# Antibody side chains against a bacterial MmcQ-like protein

A tyrosine sits among acidic side chains on one helix of this bacterial MmcQ-like protein, and the starting antibody Fv set its CDR-H3 against it. All complexes here were modeled, so the contacts and binding outcomes are predictions rather than measurements.

Target: MTKKKTLEHWREVCSAKPGSEEQTPFGPETLVYKVGGKMFALLGITPPLSMNLKCDPQEALIIRESFSDVTPGYHMNKKHWNTINLESDLDPELIYGWIEDSYDLVVKGLPKSTRQALERGENTED

Starting Fv: VH: EVQLVQSGAEVKKPGESLKISCKGSGYISKSILFGWVRQMPGKGLEWMGIIYLSDSDTRYSPSFQGQVTISADKSITTAYLQWSSLKASDTAMYYCARTVHKIAFFYWGQGTLVTVSS VL: DIVMTQTPLSSPVTLGQPASISCRSSQSLRRKGGLNYLSWLQQRPGQPPRLLIYDASYQASGVPDRFSGSGAGTDFTLKISRVEAEDVGVYYCMQTTQEPYTFGGGTKVEIK

Folding the sequences together gives this model.
Amino acid sequence: MTKKKTLEHWREVCSAKPGSEEQTPFGPETLVYKVGGKMFALLGITPPLSMNLKCDPQEALIIRESFSDVTPGYHMNKKHWNTINLESDLDPELIYGWIEDSYDLVVKGLPKSTRQALERGENTED
Amino acid sequence: EVQLVQSGAEVKKPGESLKISCKGSGYISKSILFGWVRQMPGKGLEWMGIIYLSDSDTRYSPSFQGQVTISADKSITTAYLQWSSLKASDTAMYYCARTVHKIAFFYWGQGTLVTVSS
Amino acid sequence: DIVMTQTPLSSPVTLGQPASISCRSSQSLRRKGGLNYLSWLQQRPGQPPRLLIYDASYQASGVPDRFSGSGAGTDFTLKISRVEAEDVGVYYCMQTTQEPYTFGGGTKVEIK
Repeated sequence: MTKKKTLEHWREVCSAKPGSEEQTPFGPETLVYKVGGKMFALLGITPPLSMNLKCDPQEALIIRESFSDVTPGYHMNKKHWNTINLESDLDPELIYGWIEDSYDLVVKGLPKSTRQALERGENTED
Repeated sequence: EVQLVQSGAEVKKPGESLKISCKGSGYISKSILFGWVRQMPGKGLEWMGIIYLSDSDTRYSPSFQGQVTISADKSITTAYLQWSSLKASDTAMYYCARTVHKIAFFYWGQGTLVTVSS
Repeated sequence: DIVMTQTPLSSPVTLGQPASISCRSSQSLRRKGGLNYLSWLQQRPGQPPRLLIYDASYQASGVPDRFSGSGAGTDFTLKISRVEAEDVGVYYCMQTTQEPYTFGGGTKVEIK
């Protein structure tokens, strides 16, 4: 029996990132996840379920060419953001990886003291 | 399509060095972790360690710390496991596995059989 | 270290009948956000491990619907609703909650 990934699952994944904070600065239909005050994921909660993730511009072009379910960022800088169709048949490891990549990209742009306070979350207690 | 292809079987003598490889293909996230797992003949699975491909941050199981070296070459998406001086007790099947999130290792290599005997 | 205890060690099953494998961890595998860092692996004879289930209950791509996972925290179960000949092999639970990552001792499923 295949359990379909839900909005709550993706909220859990984004919330689990070290220092992640969920906000709704654009209204109730978009959950924004920030680290160090900077956005790394935007989760659209109105079907069809989608997520915007930050991406290196050259990688973004490669990903869009490789996966029809990945498009330029909806209402975001299209050079630096992709929109992922979460109701697609995409391999979930790809989606997890793109979340990790977006988070890491944002963290690299943070002040050094903030970066040092953000350890990889292995063995982190609830 | 994602694949992990490991180097071929090895027959070695005690005291010899060895480096085996695991090459990933297909789309690869920058956040890739490669893991190495040992399975001794007739036994279960043992985690040896992981390496973050992006920066070579390497973590070892205490049981394998100082016994092996895990390394990577990011430019060819390849992880390595190496011994400076093999022992007969190193005879085992060695698997590599890949993840981008520690929730699971989604892809596994075919295994590399290492036989160490006099 | 988190100890993973699997039962039974061997599960002989009549073809077409269900099988159930238990895995218990010495510490909670649940992390911030509610994820359970527990996966189930299948190793058919002579083959590498293959991921079946992750996050305790999510089926990996290409895994037949007869495989299901359940549980949370410290107690987890893998079920095969109707065992087929190709399901013969050893099944392992694995935790990735904390280092060192650890496996259960394995459960051999075989047709009687």

Binder residues are marked VH or VL, and numbering is sequential along each chain. Each round was built on the incumbent, the best design up to that point.

## Round 1

The swaps were VH T99->F, VH F106->N and VL Y101->R. In CDR-H3, the threonine had grazed target E93 and the phenylalanine had rested on E93 and Y96; the tyrosine had no lasting contact. Predicted association was strongly disfavored relative to the incumbent. No reliable pose emerged. Losing the ring against target Y96 was one plausible cause.

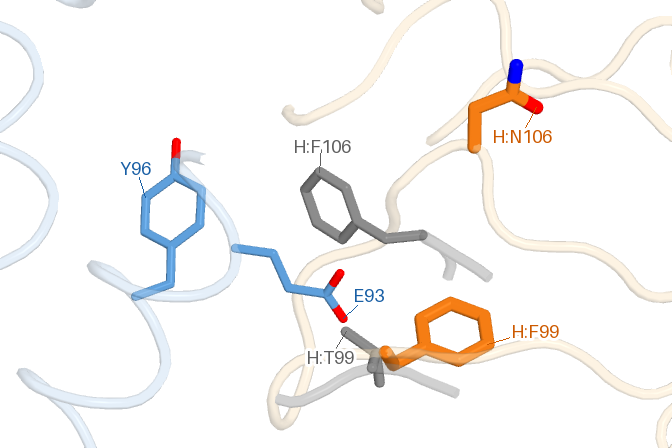
VH F106->N and T99->F, with old side chains gray, new ones orange, and target E93 and Y96 blue. Here and below, any dashes link polar atoms that lie close in one sampled model; a bond that most other predictions lack is treated as absent in the text.

## Round 2

VH Y52->W and D57->Y changed CDR-H2 residues without steady contacts, while VL Y58->R replaced a CDR-L2 ring lying against target K5 and H9. The mutant was expected to bind far less avidly. It could not be placed confidently, though arginine beside target K5 may have caused repulsion.

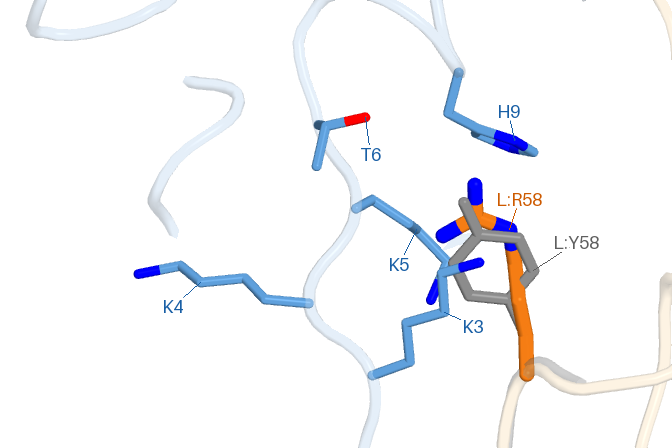
VL Y58->R, overlaid on the earlier pose, near target K3, K5 and H9.

## Round 3

VH S29->P removed a CDR-H1 hydrogen bond to target D101, and VL R31->S removed one from CDR-L1 to the backbone of target T124. Together they boosted predicted binding and were carried forward. Proline only brushed target G97, and serine A16, so the contacts did not explain the gain. Proline may have stiffened its loop usefully.

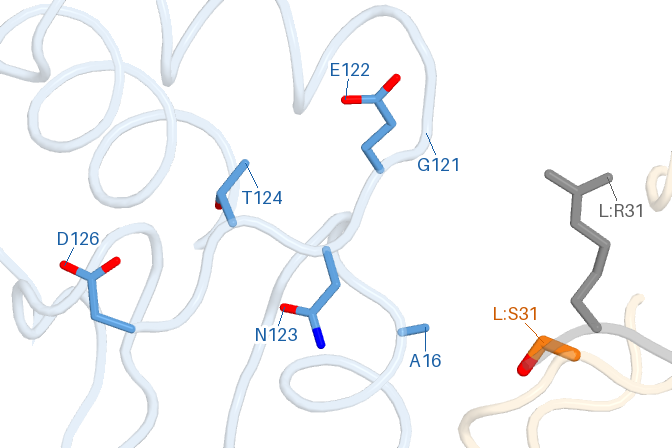
VL R31->S near target A16, N123 and T124.

## Round 4

Next came VH Y107->F and VL G34->Y. The tyrosine had packed against target D91 and E93, hydrogen bonding to D91; the glycine had skimmed E12. The pair hurt computed binding and was dropped. Phenylalanine kept only target E93, the new tyrosine engaged E12, and VH D55 gained a salt bridge to target R120. The lost hydroxyl perhaps outweighed these additions.

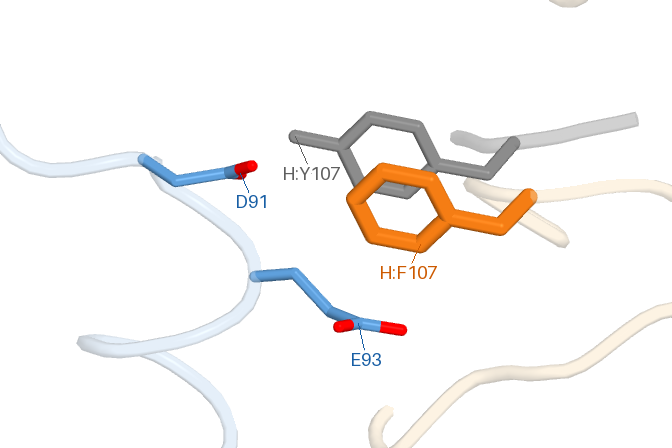
VH Y107->F beside target D91 and E93.

## Round 5

VL S57->A altered a CDR-L2 residue with no consistent target contact. Predicted association was about on par with the incumbent, which stayed. Alanine found no partner either, suggesting that the hydroxyl mattered little in this background.

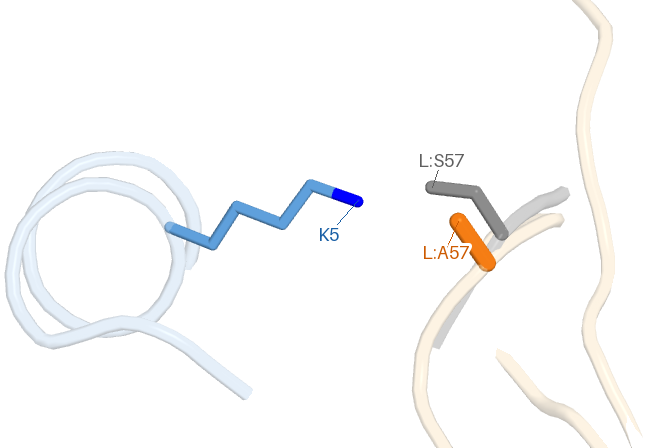
VL S57->A near target K5.

## Round 6

VH S31->R was paired with VL L35->V. The serine had touched target E100 and hydrogen bonded to D101; the leucine had leaned on E12 and V13. This mutant was predicted to bind far less avidly, and it lacked a dependable pose. Arginine may have been too bulky despite the acidic surroundings, or valine too short to reach.

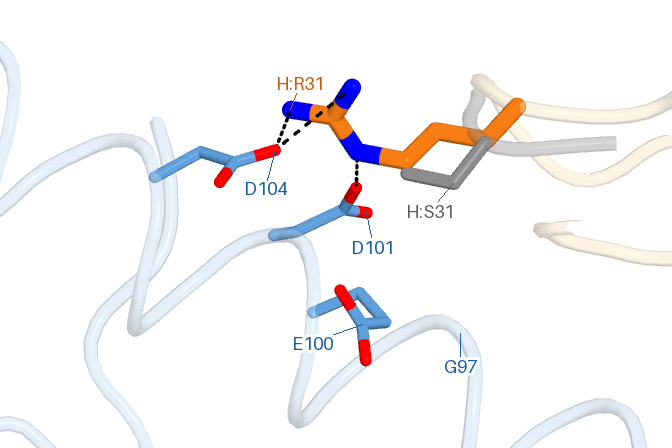
VH S31->R among target G97, E100, D101 and D104.

## Round 7

The swaps were VH Y27->P and VL G34->S. The CDR-H1 tyrosine had nestled against target I63, F67 and L94 and hydrogen bonded to E59 and W98; the glycine had hardly reached E12. The changes severely impaired modeled binding, leaving no trustworthy pose. Proline probably could not replace a ring that covered a hydrophobic patch while bonding to its rim.

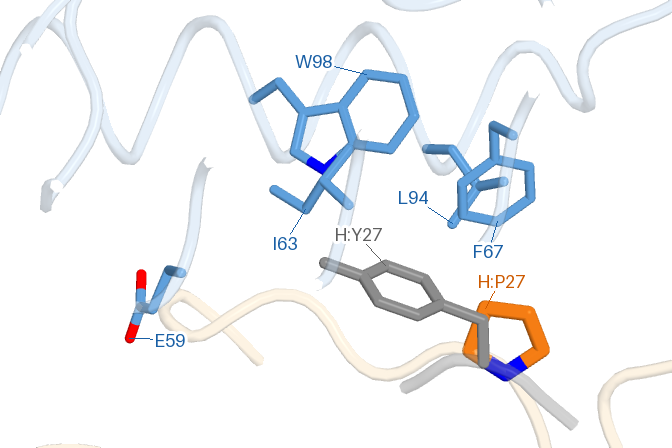
VH Y27->P with target E59, I63, F67, L94 and W98.

## Round 8

VH S31->H, VL L35->Y and VL Y54->K were evaluated together. The serine had contacted target E100 and D101, the leucine E12 and V13, and the framework tyrosine Y96. The combination badly hurt predicted binding. With the pose uncertain, crowding by either new ring or lost packing on target Y96 remained guesses.

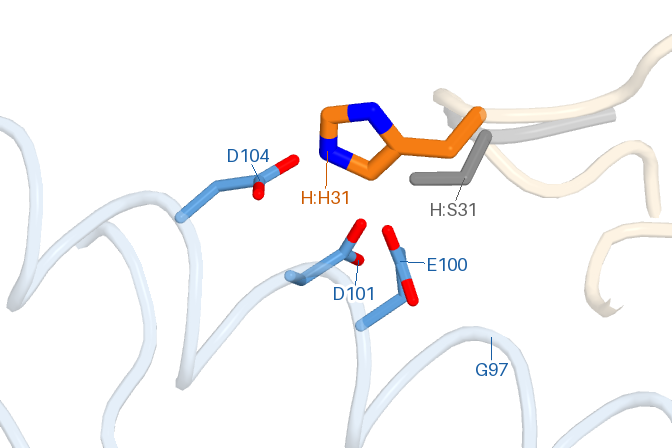
VH S31->H near target E100, D101 and D104.

## Round 9

VH H101->S replaced a CDR-H3 histidine resting on target Y96, and VL S31->A a serine grazing target A16. Predicted association was strongly favored, making this the incumbent. The new serine packed against target E100, alanine still grazed A16, and VH I103 took over target V13 from VL L35. Smaller side chains may have let the loops settle, but neither swap was tested alone.

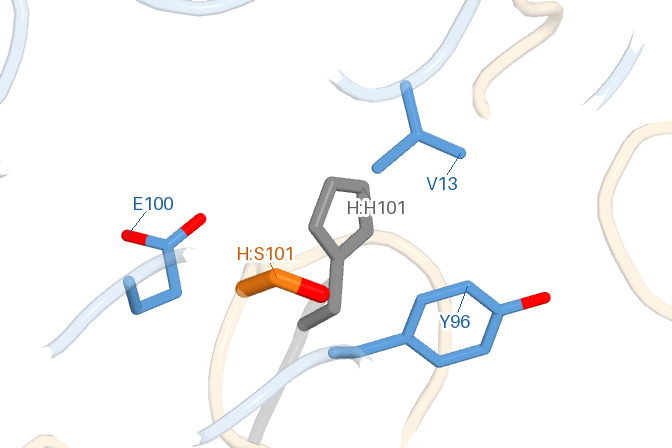
VH H101->S with target V13, Y96 and E100.

## Round 10

This round combined VH S31->T, VL D55->N and VL Q59->Y. The serine had engaged target E100 and D101, the aspartate had hydrogen bonded to H9 near the like-charged E12, and the glutamine had brushed M1. The mutant was expected to bind about as well as the incumbent, which was retained. Threonine kept the bond to target D101 and tyrosine packed against M1, while asparagine shed both the charge conflict and the H9 bond. Gains and losses possibly canceled.

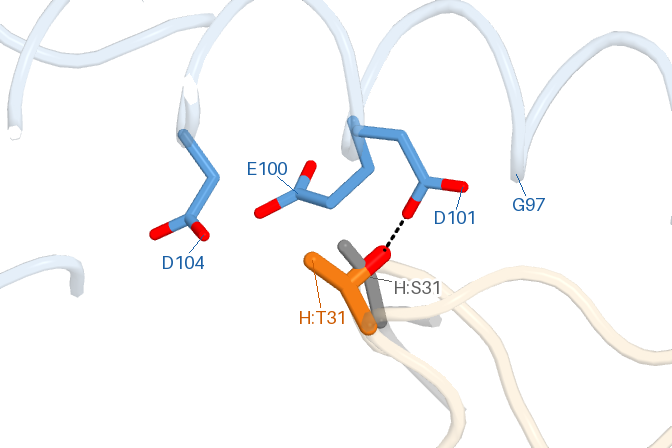
VH S31->T beside target E100, D101 and D104.

## Round 11

VH I103->L changed a CDR-H3 residue touching target V13 and Y96. The swap boosted computed binding and was kept. Leucine held only target Y96, while VL R30 and A31 picked up target E125 and N123, respectively. The benefit may have come from that rearrangement, and so depended on the surrounding sequence.

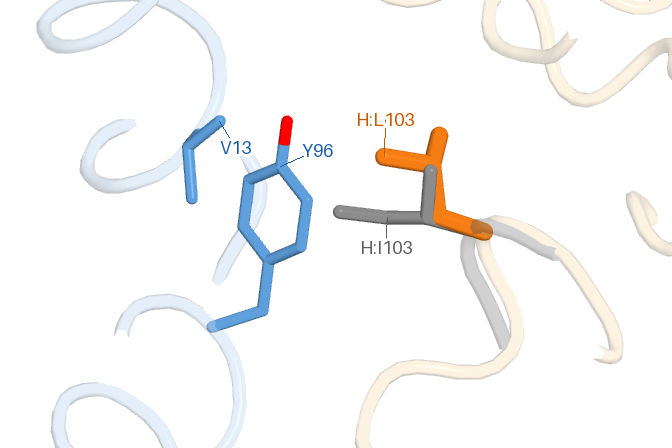
VH I103->L near target V13 and Y96.

## Round 12

VH T99->G came with two reversions, VH S101->H and L103->I. The threonine had skimmed target E93, the serine had met E100, and the leucine Y96. The set helped predicted binding and became the incumbent. Glycine and histidine made only glancing contacts, and isoleucine stayed on target Y96. In CDR-H1, however, VH P29 gained target W98, VH S31 bonded to the backbone of target G97, and VH I32 reached target E93. Glycine may have made room for that loop, though its effect was not isolated.

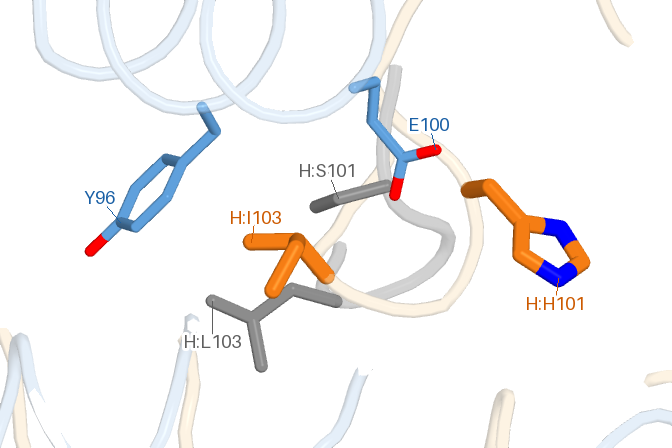
VH S101->H and L103->I with target Y96 and E100.

## Round 13

The swaps were VH H101->F, VH I103->D and VL L35->P. The histidine had brushed target E100, the isoleucine had packed against Y96, and the leucine against E12 and V13. Modeled association was heavily disfavored. Phenylalanine barely reached target E100, aspartate sat against Y96, and proline lost V13. Added negative charge near an acidic helix and reduced hydrophobic packing were both plausible costs.

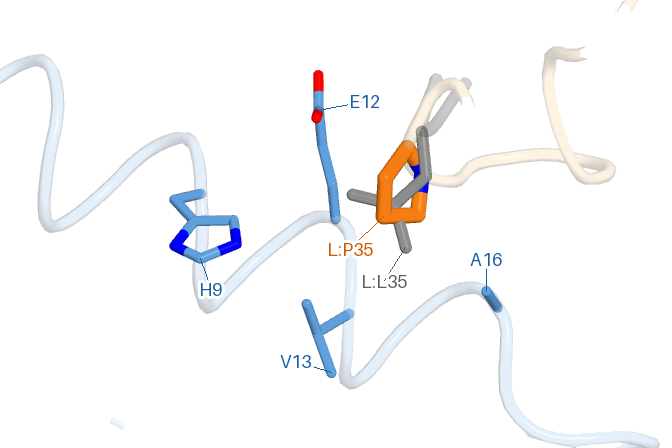
VL L35->P near target H9, E12, V13 and A16.

## Round 14

VL L35->H alone replaced the CDR-L1 leucine lying on target E12 and V13. The mutant was predicted to bind far less avidly. Histidine kept both contacts and even hydrogen bonded to their backbone, but VH V100 lost target G97 and VL Y54 lost its packing on target K5. The spot seemed to prefer leucine's shape and nonpolar surface, consistent with the valine, tyrosine and proline variants.

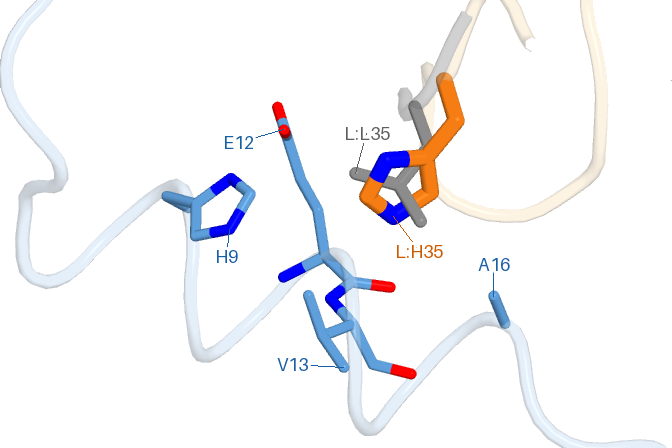
VL L35->H beside target E12 and V13.

## Round 15

VH R98->A, VH V100->W and VL G34->Y went in together. The arginine had formed a salt bridge with target E93, the valine had covered Y96 and G97, and the glycine had grazed E12. The swaps sharply impaired predicted binding. Tryptophan spread from target E93 to E100 and tyrosine met E12, but alanine had no steady partner and VH Y107 lost its bond to target D91. Extra packing apparently could not repay the polar losses.

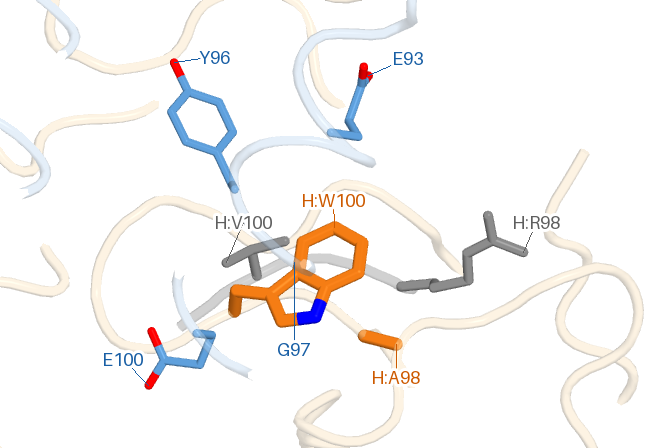
VH V100->W and R98->A with target E93, Y96, G97 and E100.

## What the predictions favored

The best design came from round 12 and was predicted to bind far better than the start. Its net changes were VH S29->P, VH T99->G and VL R31->A.

Final Fv: VH: EVQLVQSGAEVKKPGESLKISCKGSGYIPKSILFGWVRQMPGKGLEWMGIIYLSDSDTRYSPSFQGQVTISADKSITTAYLQWSSLKASDTAMYYCARGVHKIAFFYWGQGTLVTVSS VL: DIVMTQTPLSSPVTLGQPASISCRSSQSLRAKGGLNYLSWLQQRPGQPPRLLIYDASYQASGVPDRFSGSGAGTDFTLKISRVEAEDVGVYYCMQTTQEPYTFGGGTKVEIK

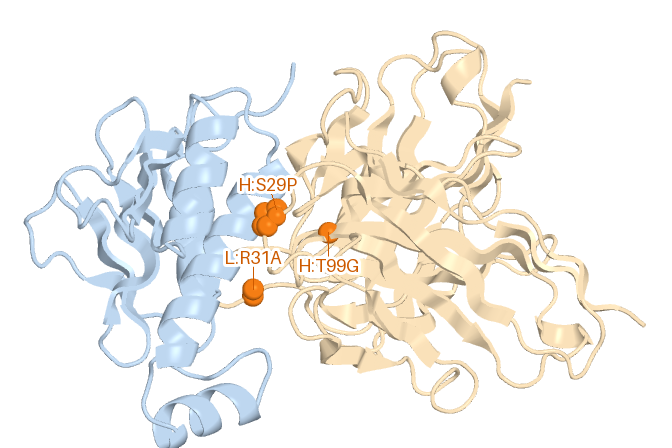
The final complex, with the target pale blue, the binder pale orange, and side chains differing from the start as orange spheres.

The predictions favored hydrophobic side chains around target Y96, supplied by VH V100, isoleucine or leucine at VH 103, VH F106 and VL Y54. They favored tyrosines at VH 27, on the target's I63/F67/L94 patch, and at VL 58, against target K5 and H9. The target's acids were best met by specific partners: VH R98 for E93, the VH Y107 hydroxyl for D91, and a small serine or threonine at VH 31 for D101. Most of these preferences were inferred from combined swaps, whereas leucine at VL 35 had direct support.

The models disfavored variants with bulk at VH 31, an acid at VH 103, any tested replacement of VL L35, or loss of the contacting rings or the salt bridge. Added contacts alone did not ensure better predicted binding.